# Tuning an antibody against a bacterial mRNA interferase

The target is a bacterial mRNA interferase, a kind of enzyme that cuts messenger RNA. The binding site centres on a loop of mixed charged and hydrophobic residues and extends onto nearby strands and helices.

Target sequence: MVDYQWGVFWANLDPARGSEQAGVRPVLVVSVEEVNKVLPVLTVLSLTSLKEGRKIYPVEVFLPASETGLPRDSIAMAYQIRSIAKSRLGEKCGAIVSASLREQIRSAVKLYLDL

Starting antibody Fv: VH: EVQLVESGGGLVQPGGSLRLSCAASGFTFSSYEMNWVRQAPGKGLEWVGEIRSKNAGYTTHYAESVKGRFTISRDDSKNSLYLQMNSLKTEDTAVYYCARLFPGFDRSRGRWDYDAPWGQGTTVTVSS VL: DIVMTQTPLSLSVTPGQPASISCKSSQSLKQENFGSLLNWVLQKPGQSPQRLIYEVSKRDSGVPDRFSGSGSGTDFTLKISRVEAEDVGVYYCMQLLRPTTFGQGTKLEIK

A model of the two together, with the target as the first chain:
């Protein structure tokens, strides 16, 4: 399946401004696939590696490597939501397949965006 | 009203086991990290361990002094937190508190919940 | 583990006078995206601990404004502008990064 939504891709987020995430890092596509098909941009959440003991806030979601295929346990950060050009996407490195994880991600985004 | 009530303390011999419970009410239990903290007689507070919220994958972490001997679990359907203590030592003698230390989200009010309630404690005595 | 060091370990204060408690962490408590997880907890005689200050300087509901927290990085301070009799007890600083650790406690008494 060659869908963007719920896929995790390496993405080049440089250049960035202010407190935006920067550098090459994994991003999770959250925009709906019907719109992804027609627009030149996607909406993503940046991921970060889970360091042992790092606190996971309500606007974040734990992503186990075993459930996502990611190279390591990670955190999705709803407050690092941004639109990026499709040309910034590199190789796919994981996916969110679990309905439970998808709902947790939706809940974190809803919390952050007051939806 | 938010309440945390510990139970299950008592007298146990070294090498024995004991299971503590904490009954929670007044909040959406699954949205909060839960902690055990203990206080030996006449001593300061010592963190025992945590079990994280649902969005954090229910992961657990323990103080080195109890790792391998203690197990924290939770049952969100019963609003209950547990501490299984095995291979007890005399230095485990303490009042054990159930506590919320880390913020959660209050779904009923649609906002961050920074409240940090502590229970009243349950006493564990490990002696011959 | 992050070691939390409180000074002094004991205070004897005349009512109405200020008090100040220092807390130093062995590592920075700064976070990239969030405030420092540094809290102050009071345990009054015969009671369970209760939090006073969270995220360095934010007062919990019902905590009088004579209590204030400040600091950053590794150096933190709790100040009581005018000590009252109800303030007696043991004050702990604590951090929640990794793993959670407490300072040794500072016993506040009224003289």
């Amino acid at each position: 399946m060659v869908d963007y939504q719920w896929g995790v891709f390496w993405a080049n987020l440089d250049p960035a401004r202010g407190s935006e995430q920067a550098g090459v890092r994994p991003v999770l596509v959250v925009s709906v696939e019907e719109v992804n098909k027609v627009l030149p941009v996607l909406t993503v959440l940046s991921l970060t590696s889970l360091k042992e003991g790092r606190k996971i806030y309500p606007v974040e979601v734990f992503l186990p490597a075993s459930e996502t295929g990611l190279p390591r346990d990670s955190i999705a950060m709803a407050y690092q939501i941004r639109s990026i050009a499709k040309s910034r996407l590199g190789e796919k490195c994981g996916a969110i397949v679990s309905a439970s994880l998808r709902e947790q991600i939706r809940s974190a985004v809803k919390l952050y965006l007051d939806l | 009203e938010v309440q945390l009530v510990e139970s299950g303390g008592g007298l146990v011999q070294p090498g024995g086991s004991l299971r503590l419970s904490c009954a929670a009410s007044g909040f959406t239990f699954s949205s909060y990290e839960m902690n055990w903290v203990r206080q030996a007689p006449g001593k300061g507070l010592e963190w025992v361990g945590e079990i994280r919220s649902k969005n954090a994958g229910y992961t657990t972490h323990y103080a080195e002094s109890v790792k391998g001997r203690f197990t924290i679990s939770r049952d969100d359907s019963k609003n209950s937190l547990y501490l299984q203590m095995n291979s007890l030592k005399t230095e485990d003698t303490a009042v054990y508190y159930c506590a919320r230390l880390f913020p959660g989200f209050d779904r009923s009010r649609g906002r961050w919940d920074y409240d940090a309630p502590w229970g009243q404690g349950t006493t564990v005595t490990v002696s011959s | 583990d992050i070691v939390m060091t409180q000074t002094p370990l004991s205070l004897s204060v005349t009512p109405g006078q200020p008090a100040s408690i220092s807390c130093k962490s062995s590592q920075s408590l700064k976070q990239e995206n969030f405030g420092s997880l540094l809290n102050w907890v009071l345990q009054k005689p015969g009671q369970s601990p209760q939090r006073l200050i969270y995220e360095v300087s934010k007062r919990d509901s019902g905590v009088p404004d004579r209590f204030s927290g400040s600091g950053s990085g590794t150096d933190f301070t709790l100040k009581i502008s005018r000590v009252e009799a109800e303030d007696v007890g043991v004050y702990y600083c604590m951090q929640l990064l990794r793993p959670t650790t407490f300072g040794q406690g500072t016993k506040l008494e009224i003289k």

Antibody residues carry H: for the heavy chain or L: for the light chain, and unprefixed residues belong to the target. Numbering is sequential along each chain. Nothing here is assayed: every structure and every effect on binding is a model's prediction. Each step is compared with the parent sequence, the best design up to that point.

## Step 1: H:Phe102 to Leu

H:Phe102, in CDR-H3, rests against Lys55, Ile56 and Tyr57. If we introduce leucine, should we expect the binder to improve?

Prediction: No, expect a large decline.

The variant has no reliable pose. Leucine is hydrophobic too, but probably cannot replace the ring's broad, flat surface.

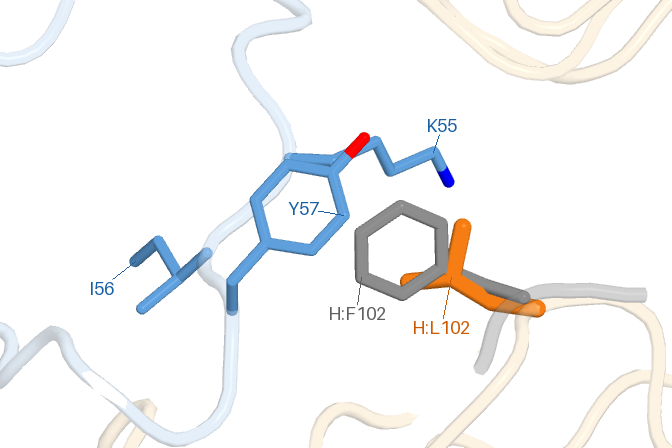
H:Phe102 to Leu beside Lys55, Ile56 and Tyr57, with the old side chain gray, the new one orange and target residues blue. Throughout, dashed lines are the polar contacts of just the one model drawn; some don't hold up in repeat predictions, and the text doesn't count them.

## Step 2: L:Phe34 to Ile

L:Phe34, in CDR-L1, touches Tyr57, Glu60 and Tyr79. Would an isoleucine variant bind better or worse than the parent sequence?

Prediction: Much worse; modelled binding drops.

No dependable complex emerges. A ring may suit the target's tyrosines better than a short, branched side chain.

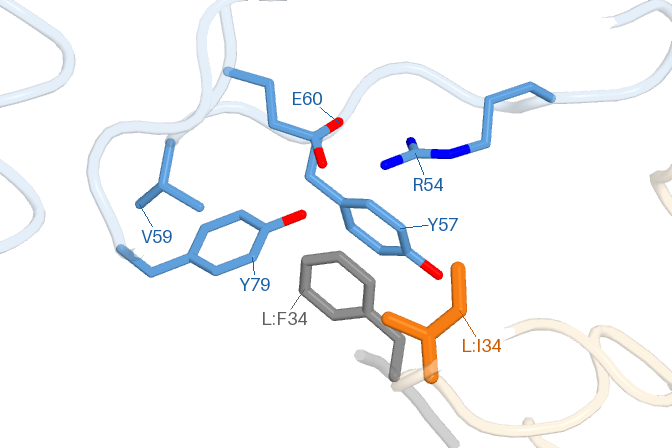
L:Phe34 to Ile near Tyr57, Glu60 and Tyr79.

## Step 3: H:Thr59 to Val and L:Leu37 to Lys

H:Thr59, in CDR-H2, meets Phe62, while L:Leu37, in CDR-L1, lies against Lys55. Is the variant with valine and lysine the better binder?

Prediction: No, it is predicted to be worse.

Valine still meets Phe62. The new lysine trades the Lys55 contact for a hydrogen bond to Tyr57, and L:Gln31 loses its own bond there. Positive charge near Lys55 may be unwelcome, though neither replacement is tested alone.

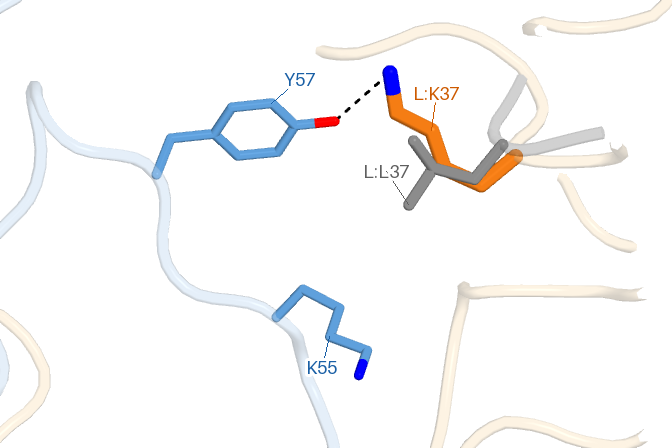
L:Leu37 to Lys with Lys55 and Tyr57.

## Step 4: L:Gln31 to Thr

L:Gln31, in CDR-L1, hydrogen-bonds to Tyr57. Should threonine here be a priority?

Prediction: No, deprioritize it; computed binding falls.

Threonine makes no lasting target contact, probably because it is too short. H:Phe102 also loses Ile56, and L:Phe34 loses Glu60.

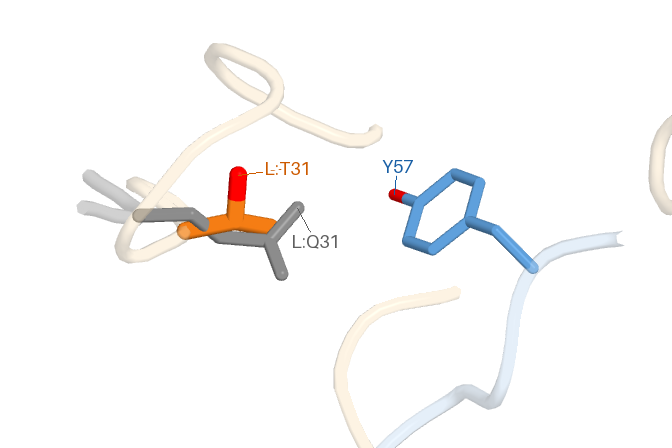
L:Gln31 to Thr near Tyr57.

## Step 5: H:Phe102 to Tyr and L:Leu96 to Asp

H:Phe102 covers Lys55 through Tyr57, and L:Leu96, in CDR-L3, grazes Lys55. Are tyrosine and aspartate an upgrade?

Prediction: No, a large downgrade.

The model cannot place this variant confidently. Burying a hydroxyl or a carboxylate could be costly, and either replacement may be responsible.

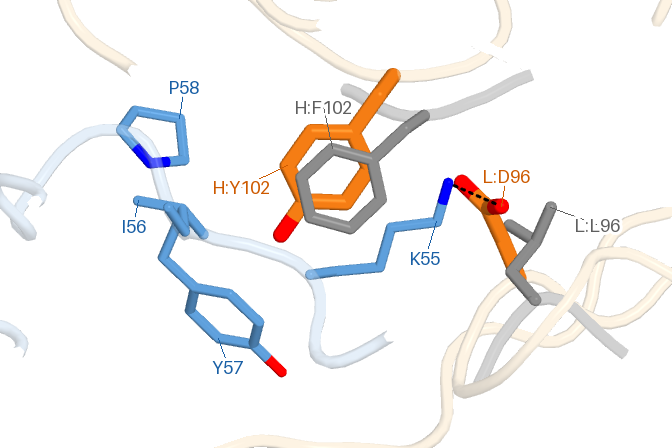
H:Phe102 to Tyr and L:Leu96 to Asp around Lys55, Ile56, Tyr57 and Pro58.

## Step 6: H:Ala56 to Ile

H:Ala56, in CDR-H2, touches the target's Ile56. Is isoleucine here harmful or helpful to the complex?

Prediction: Neither; roughly neutral.

The larger side chain also reaches Phe62, but H:Asn55 gives up its hydrogen bonds to the target backbone and leans on Gln104. Gains and losses may cancel. The starting design remains the parent sequence.

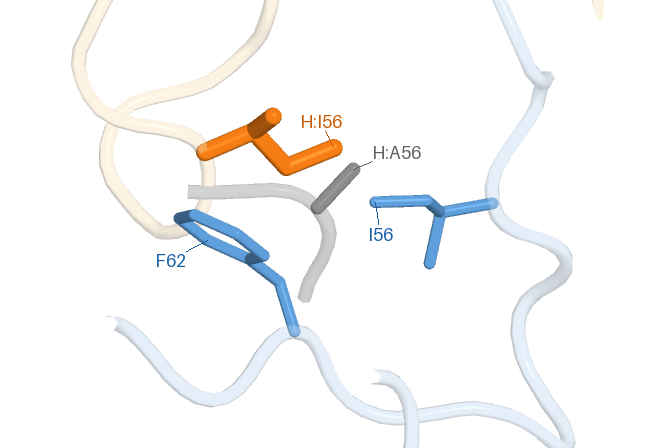
H:Ala56 to Ile beside the target's Ile56 and Phe62.

## Step 7: H:Trp112 to Ile and L:Lys58 to Asn

H:Trp112, in CDR-H3, lies across Tyr57, Pro58 and Val59. L:Lys58, in CDR-L2, has no consistent target contact. With isoleucine and asparagine, should we expect improvement?

Prediction: Yes, improvement is expected.

Isoleucine sits against Pro58 and Leu111, H:Pro103 gains Pro58, and H:Asn55 exchanges bonds to the Tyr57 and Glu60 backbone for a bond to Gln104. L:Asn58 stays off the interface. A smaller hydrophobic residue may let CDR-H3 settle better, but the credit belongs to the pair. Both replacements carry forward.

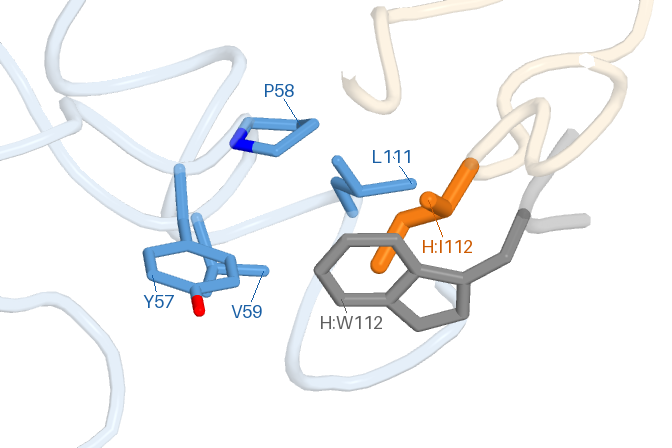
H:Trp112 to Ile with Tyr57, Pro58, Val59 and Leu111.

## Step 8: H:Pro103 to Asn and L:Leu37 to Asp

H:Pro103, in CDR-H3, meets Pro58, and L:Leu37 meets Lys55. Suppose we are deciding whether to order the variant with asparagine and aspartate. Does it bind the target better or worse than the parent sequence?

Prediction: Far worse; expected binding drops.

There is no trustworthy pose to inspect. Losing proline may loosen the loop, and aspartate sacrifices hydrophobic contact even though its charge complements Lys55.

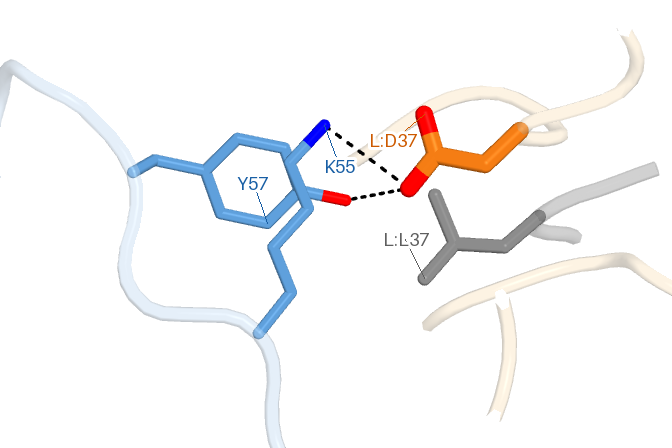
L:Leu37 to Asp near Lys55 and Tyr57.

## Step 9: H:Ile112 to Thr

H:Ile112 contacts Pro58 and Leu111. Is the threonine variant the better binder?

Prediction: No, it is predicted to be far worse.

Its placement is uncertain. Threonine branches like isoleucine but is smaller and polar, which suggests this patch needs hydrophobic surface.

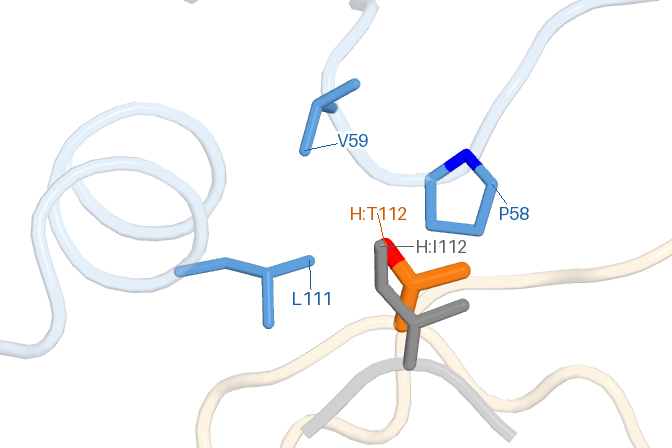
H:Ile112 to Thr, laid onto the parent's pose, with Pro58, Val59 and Leu111.

## Step 10: H:Ala56 to Trp and H:Phe105 to Trp

H:Ala56 now only brushes Ile56 and Phe62, while H:Phe105, in CDR-H3, rests on Leu111. Should we prioritize tryptophan at both?

Prediction: No; modelled binding falls.

H:Trp56 meets Leu50, Ile56 and Phe62, and H:Trp105 adds Ser107. However, hydrogen bonds from H:Arg52 to Arg54 and H:Asn55 to Gln104 disappear. The extra bulk may displace useful neighbours.

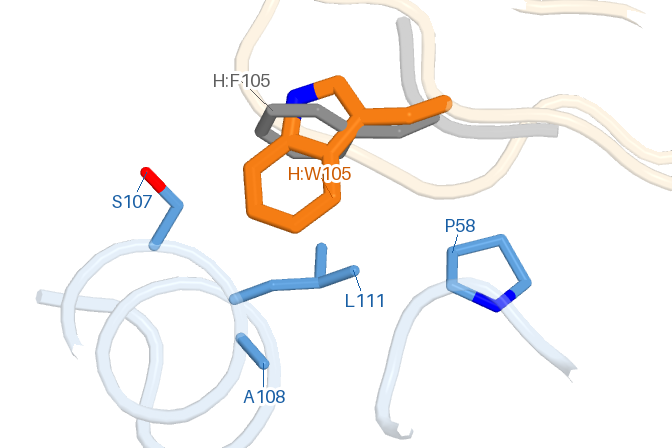
H:Phe105 to Trp near Pro58, Ser107, Ala108 and Leu111.

## Step 11: H:Asn55 to Gly and H:Ile112 to Leu

H:Asn55, in CDR-H2, hydrogen-bonds to Gln104, and H:Ile112 touches Pro58 and Leu111. Are glycine and leucine an upgrade?

Prediction: No, a steep downgrade.

Leucine keeps isoleucine's partners, whereas glycine loses the hydrogen bond. That loss is a plausible cause, but H:Pro103 also leaves Pro58, and leucine's different shape could contribute.

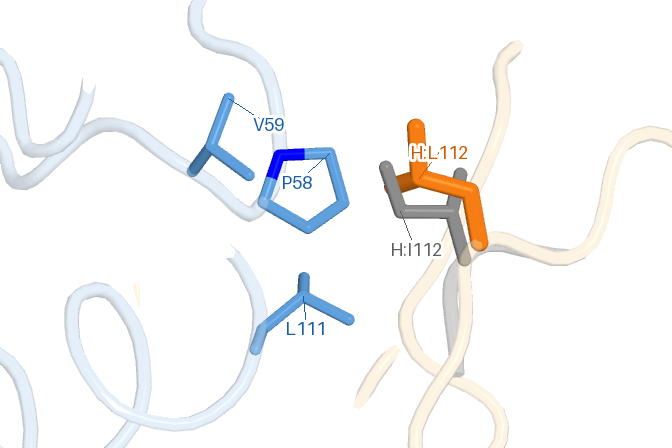
H:Ile112 to Leu beside Pro58, Val59 and Leu111.

## Step 12: H:Gly57 to Arg

H:Gly57, in CDR-H2, scarcely reaches Phe62. Is arginine here harmful or helpful?

Prediction: Helpful.

Arginine lies along Phe62 and Pro64 and forms a salt bridge with Glu67, although L:Arg98 loses touch with Gly53. A long side chain with a positive tip appears well matched to hydrophobic surface bordered by an acid. The replacement joins the parent sequence.

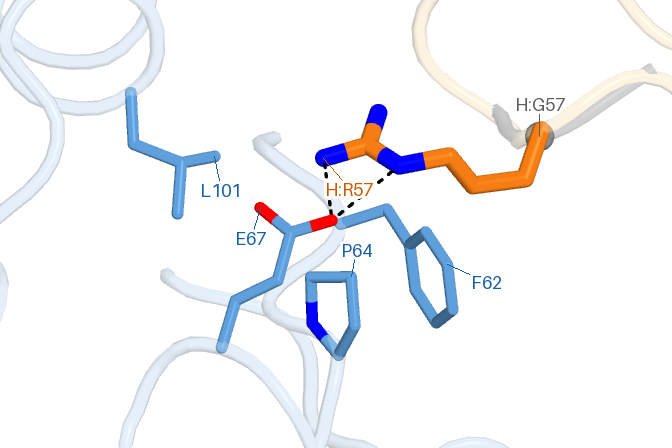
H:Gly57 to Arg with Phe62, Pro64, Glu67 and Leu101.

## Step 13: L:Arg98 to Val

L:Arg98, in CDR-L3, now has no stable target partner. If we introduce valine, should the binder improve?

Prediction: Yes, expect an improvement.

Valine fits against Gly53, and H:Arg52 moves into contact with Lys55 despite their like charges. A compact, neutral residue probably suits this positively charged loop better than arginine does. It carries forward.

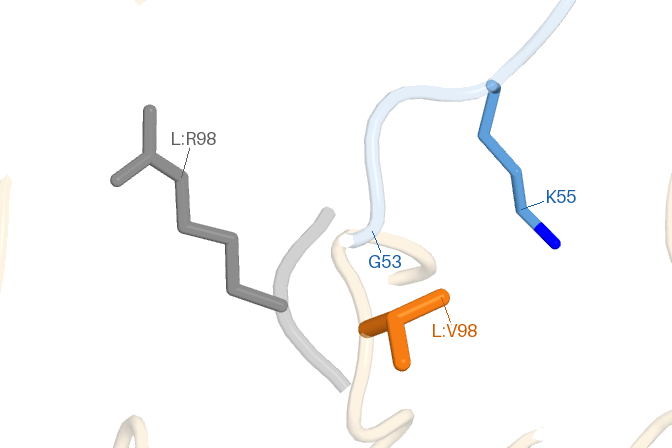
L:Arg98 to Val near Gly53 and Lys55.

## Step 14: H:Arg111 to Phe and L:Leu37 to Lys

H:Arg111, in CDR-H3, skims the target's Leu111, and L:Leu37 rests on Lys55. Would a variant with phenylalanine and lysine bind better or worse?

Prediction: Much worse; computed binding drops.

Phenylalanine likewise only skims Leu111. Lysine again leaves Lys55 for Tyr57, and H:Asn55 shifts from Gln104 to the target backbone. The resemblance to step 3 casts suspicion on lysine without isolating it.

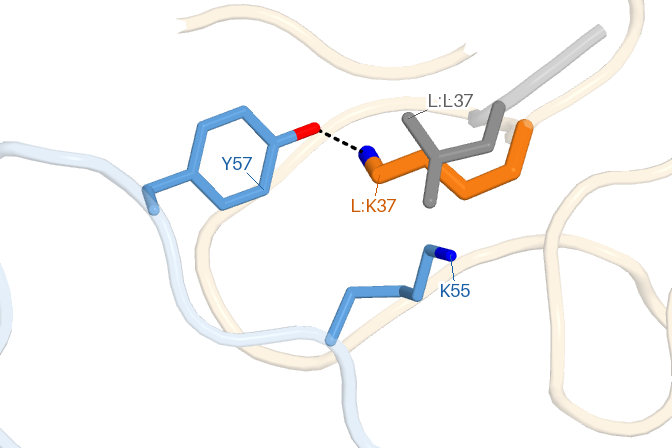
L:Leu37 to Lys beside Lys55 and Tyr57.

## Step 15: H:Arg52 to Val and H:Arg111 to Trp

H:Arg52, in CDR-H2, hydrogen-bonds to the Gly53 and Arg54 backbone and touches Lys55. H:Arg111 grazes Leu111. Do valine and tryptophan make the better binder?

Prediction: No, the variant is predicted to be far worse.

Tryptophan finds Tyr112, but valine holds no target contact. Losing the backbone bonds likely outweighs any relief of repulsion near Lys55, though tryptophan may share the blame.

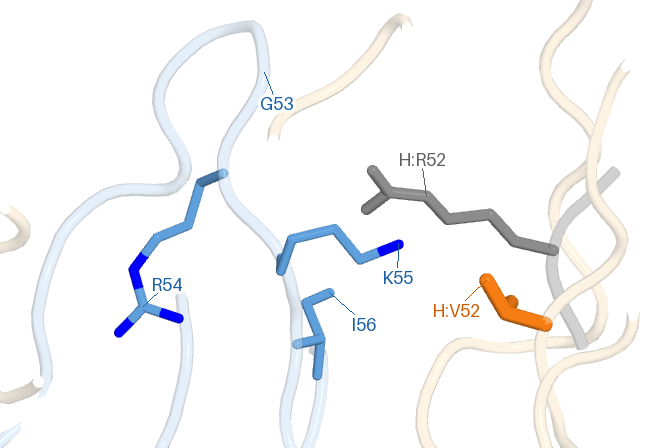
H:Arg52 to Val with Gly53, Arg54, Lys55 and Ile56.

## Step 16: H:Phe102 to Asp and L:Leu96 to Trp

H:Phe102 still spans Lys55 through Tyr57, and L:Leu96 just reaches Lys55. Should aspartate and tryptophan get priority?

Prediction: No; expected binding falls sharply.

The model settles on no convincing complex. Aspartate removes the aromatic surface, and tryptophan may crowd the same region.

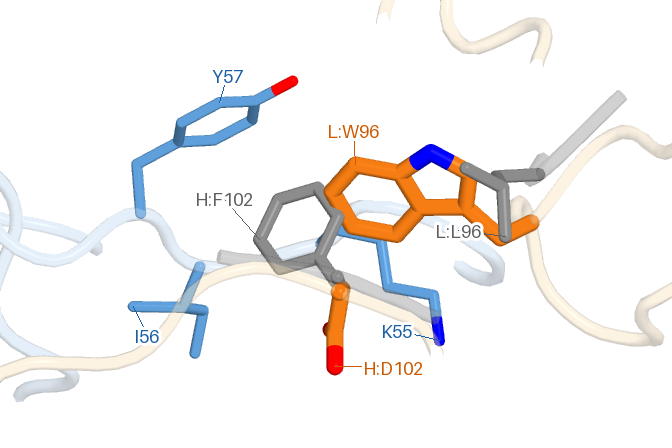
H:Phe102 to Asp and L:Leu96 to Trp around Lys55, Ile56 and Tyr57.

## Step 17: H:Phe102 to Gly

Glycine removes the H:Phe102 side chain that meets Lys55, Ile56 and Tyr57. Is that an upgrade?

Prediction: No, a major downgrade.

Only a faint touch on Lys55 remains at this position, and H:Arg52 no longer presses against that lysine. Together with step 1, this suggests the ring anchors the loop.

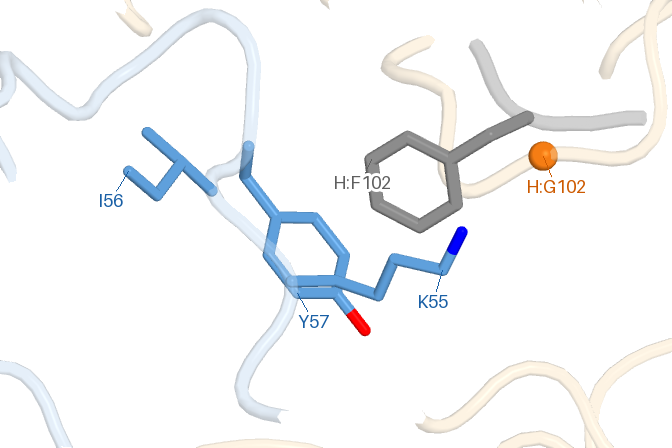
H:Phe102 to Gly beside Lys55, Ile56 and Tyr57.

## What this target wants

The best design comes from step 13 and combines H:Gly57 to Arg, H:Trp112 to Ile, L:Lys58 to Asn and L:Arg98 to Val. It is predicted to be far better than the start, with a confidently modelled interface.

Final sequence: VH: EVQLVESGGGLVQPGGSLRLSCAASGFTFSSYEMNWVRQAPGKGLEWVGEIRSKNARYTTHYAESVKGRFTISRDDSKNSLYLQMNSLKTEDTAVYYCARLFPGFDRSRGRIDYDAPWGQGTTVTVSS VL: DIVMTQTPLSLSVTPGQPASISCKSSQSLKQENFGSLLNWVLQKPGQSPQRLIYEVSNRDSGVPDRFSGSGSGTDFTLKISRVEAEDVGVYYCMQLLVPTTFGQGTKLEIK

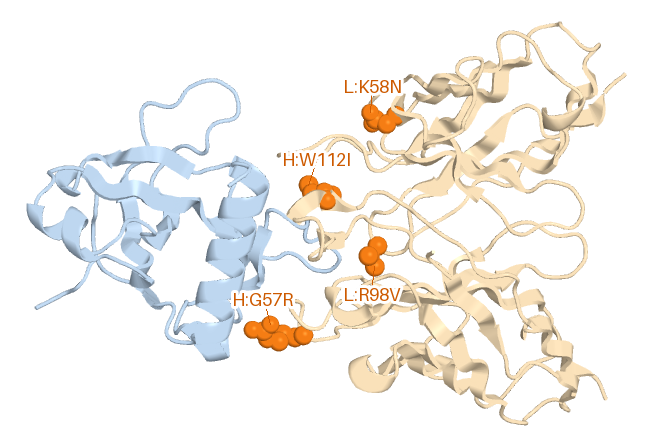
The whole final complex, with the target pale blue, the binder pale orange and side chains that differ from the start as orange spheres.

The predictions favor surrounding Lys55 and Tyr57 with hydrophobic side chains: H:Phe102, L:Phe34 and, less certainly, L:Leu37. H:Glu33 and H:Glu50, never varied here, form salt bridges with Lys55, while H:Arg52 bonds to the neighbouring backbone.

Further out, they favor hydrophobic H:Ile112 against Pro58 and Leu111, compact L:Val98 against Gly53, and long, positive H:Arg57 reaching across Phe62 to Glu67. The hydrogen bond from H:Asn55 to Gln104 also looks worth keeping.

They disfavor removing the rings of H:Phe102 or L:Phe34, making H:Ile112 polar and, in the starting design, shortening L:Gln31. Paired replacements also caution against charge in place of L:Leu37 and against added bulk that gains contacts at the expense of existing hydrogen bonds.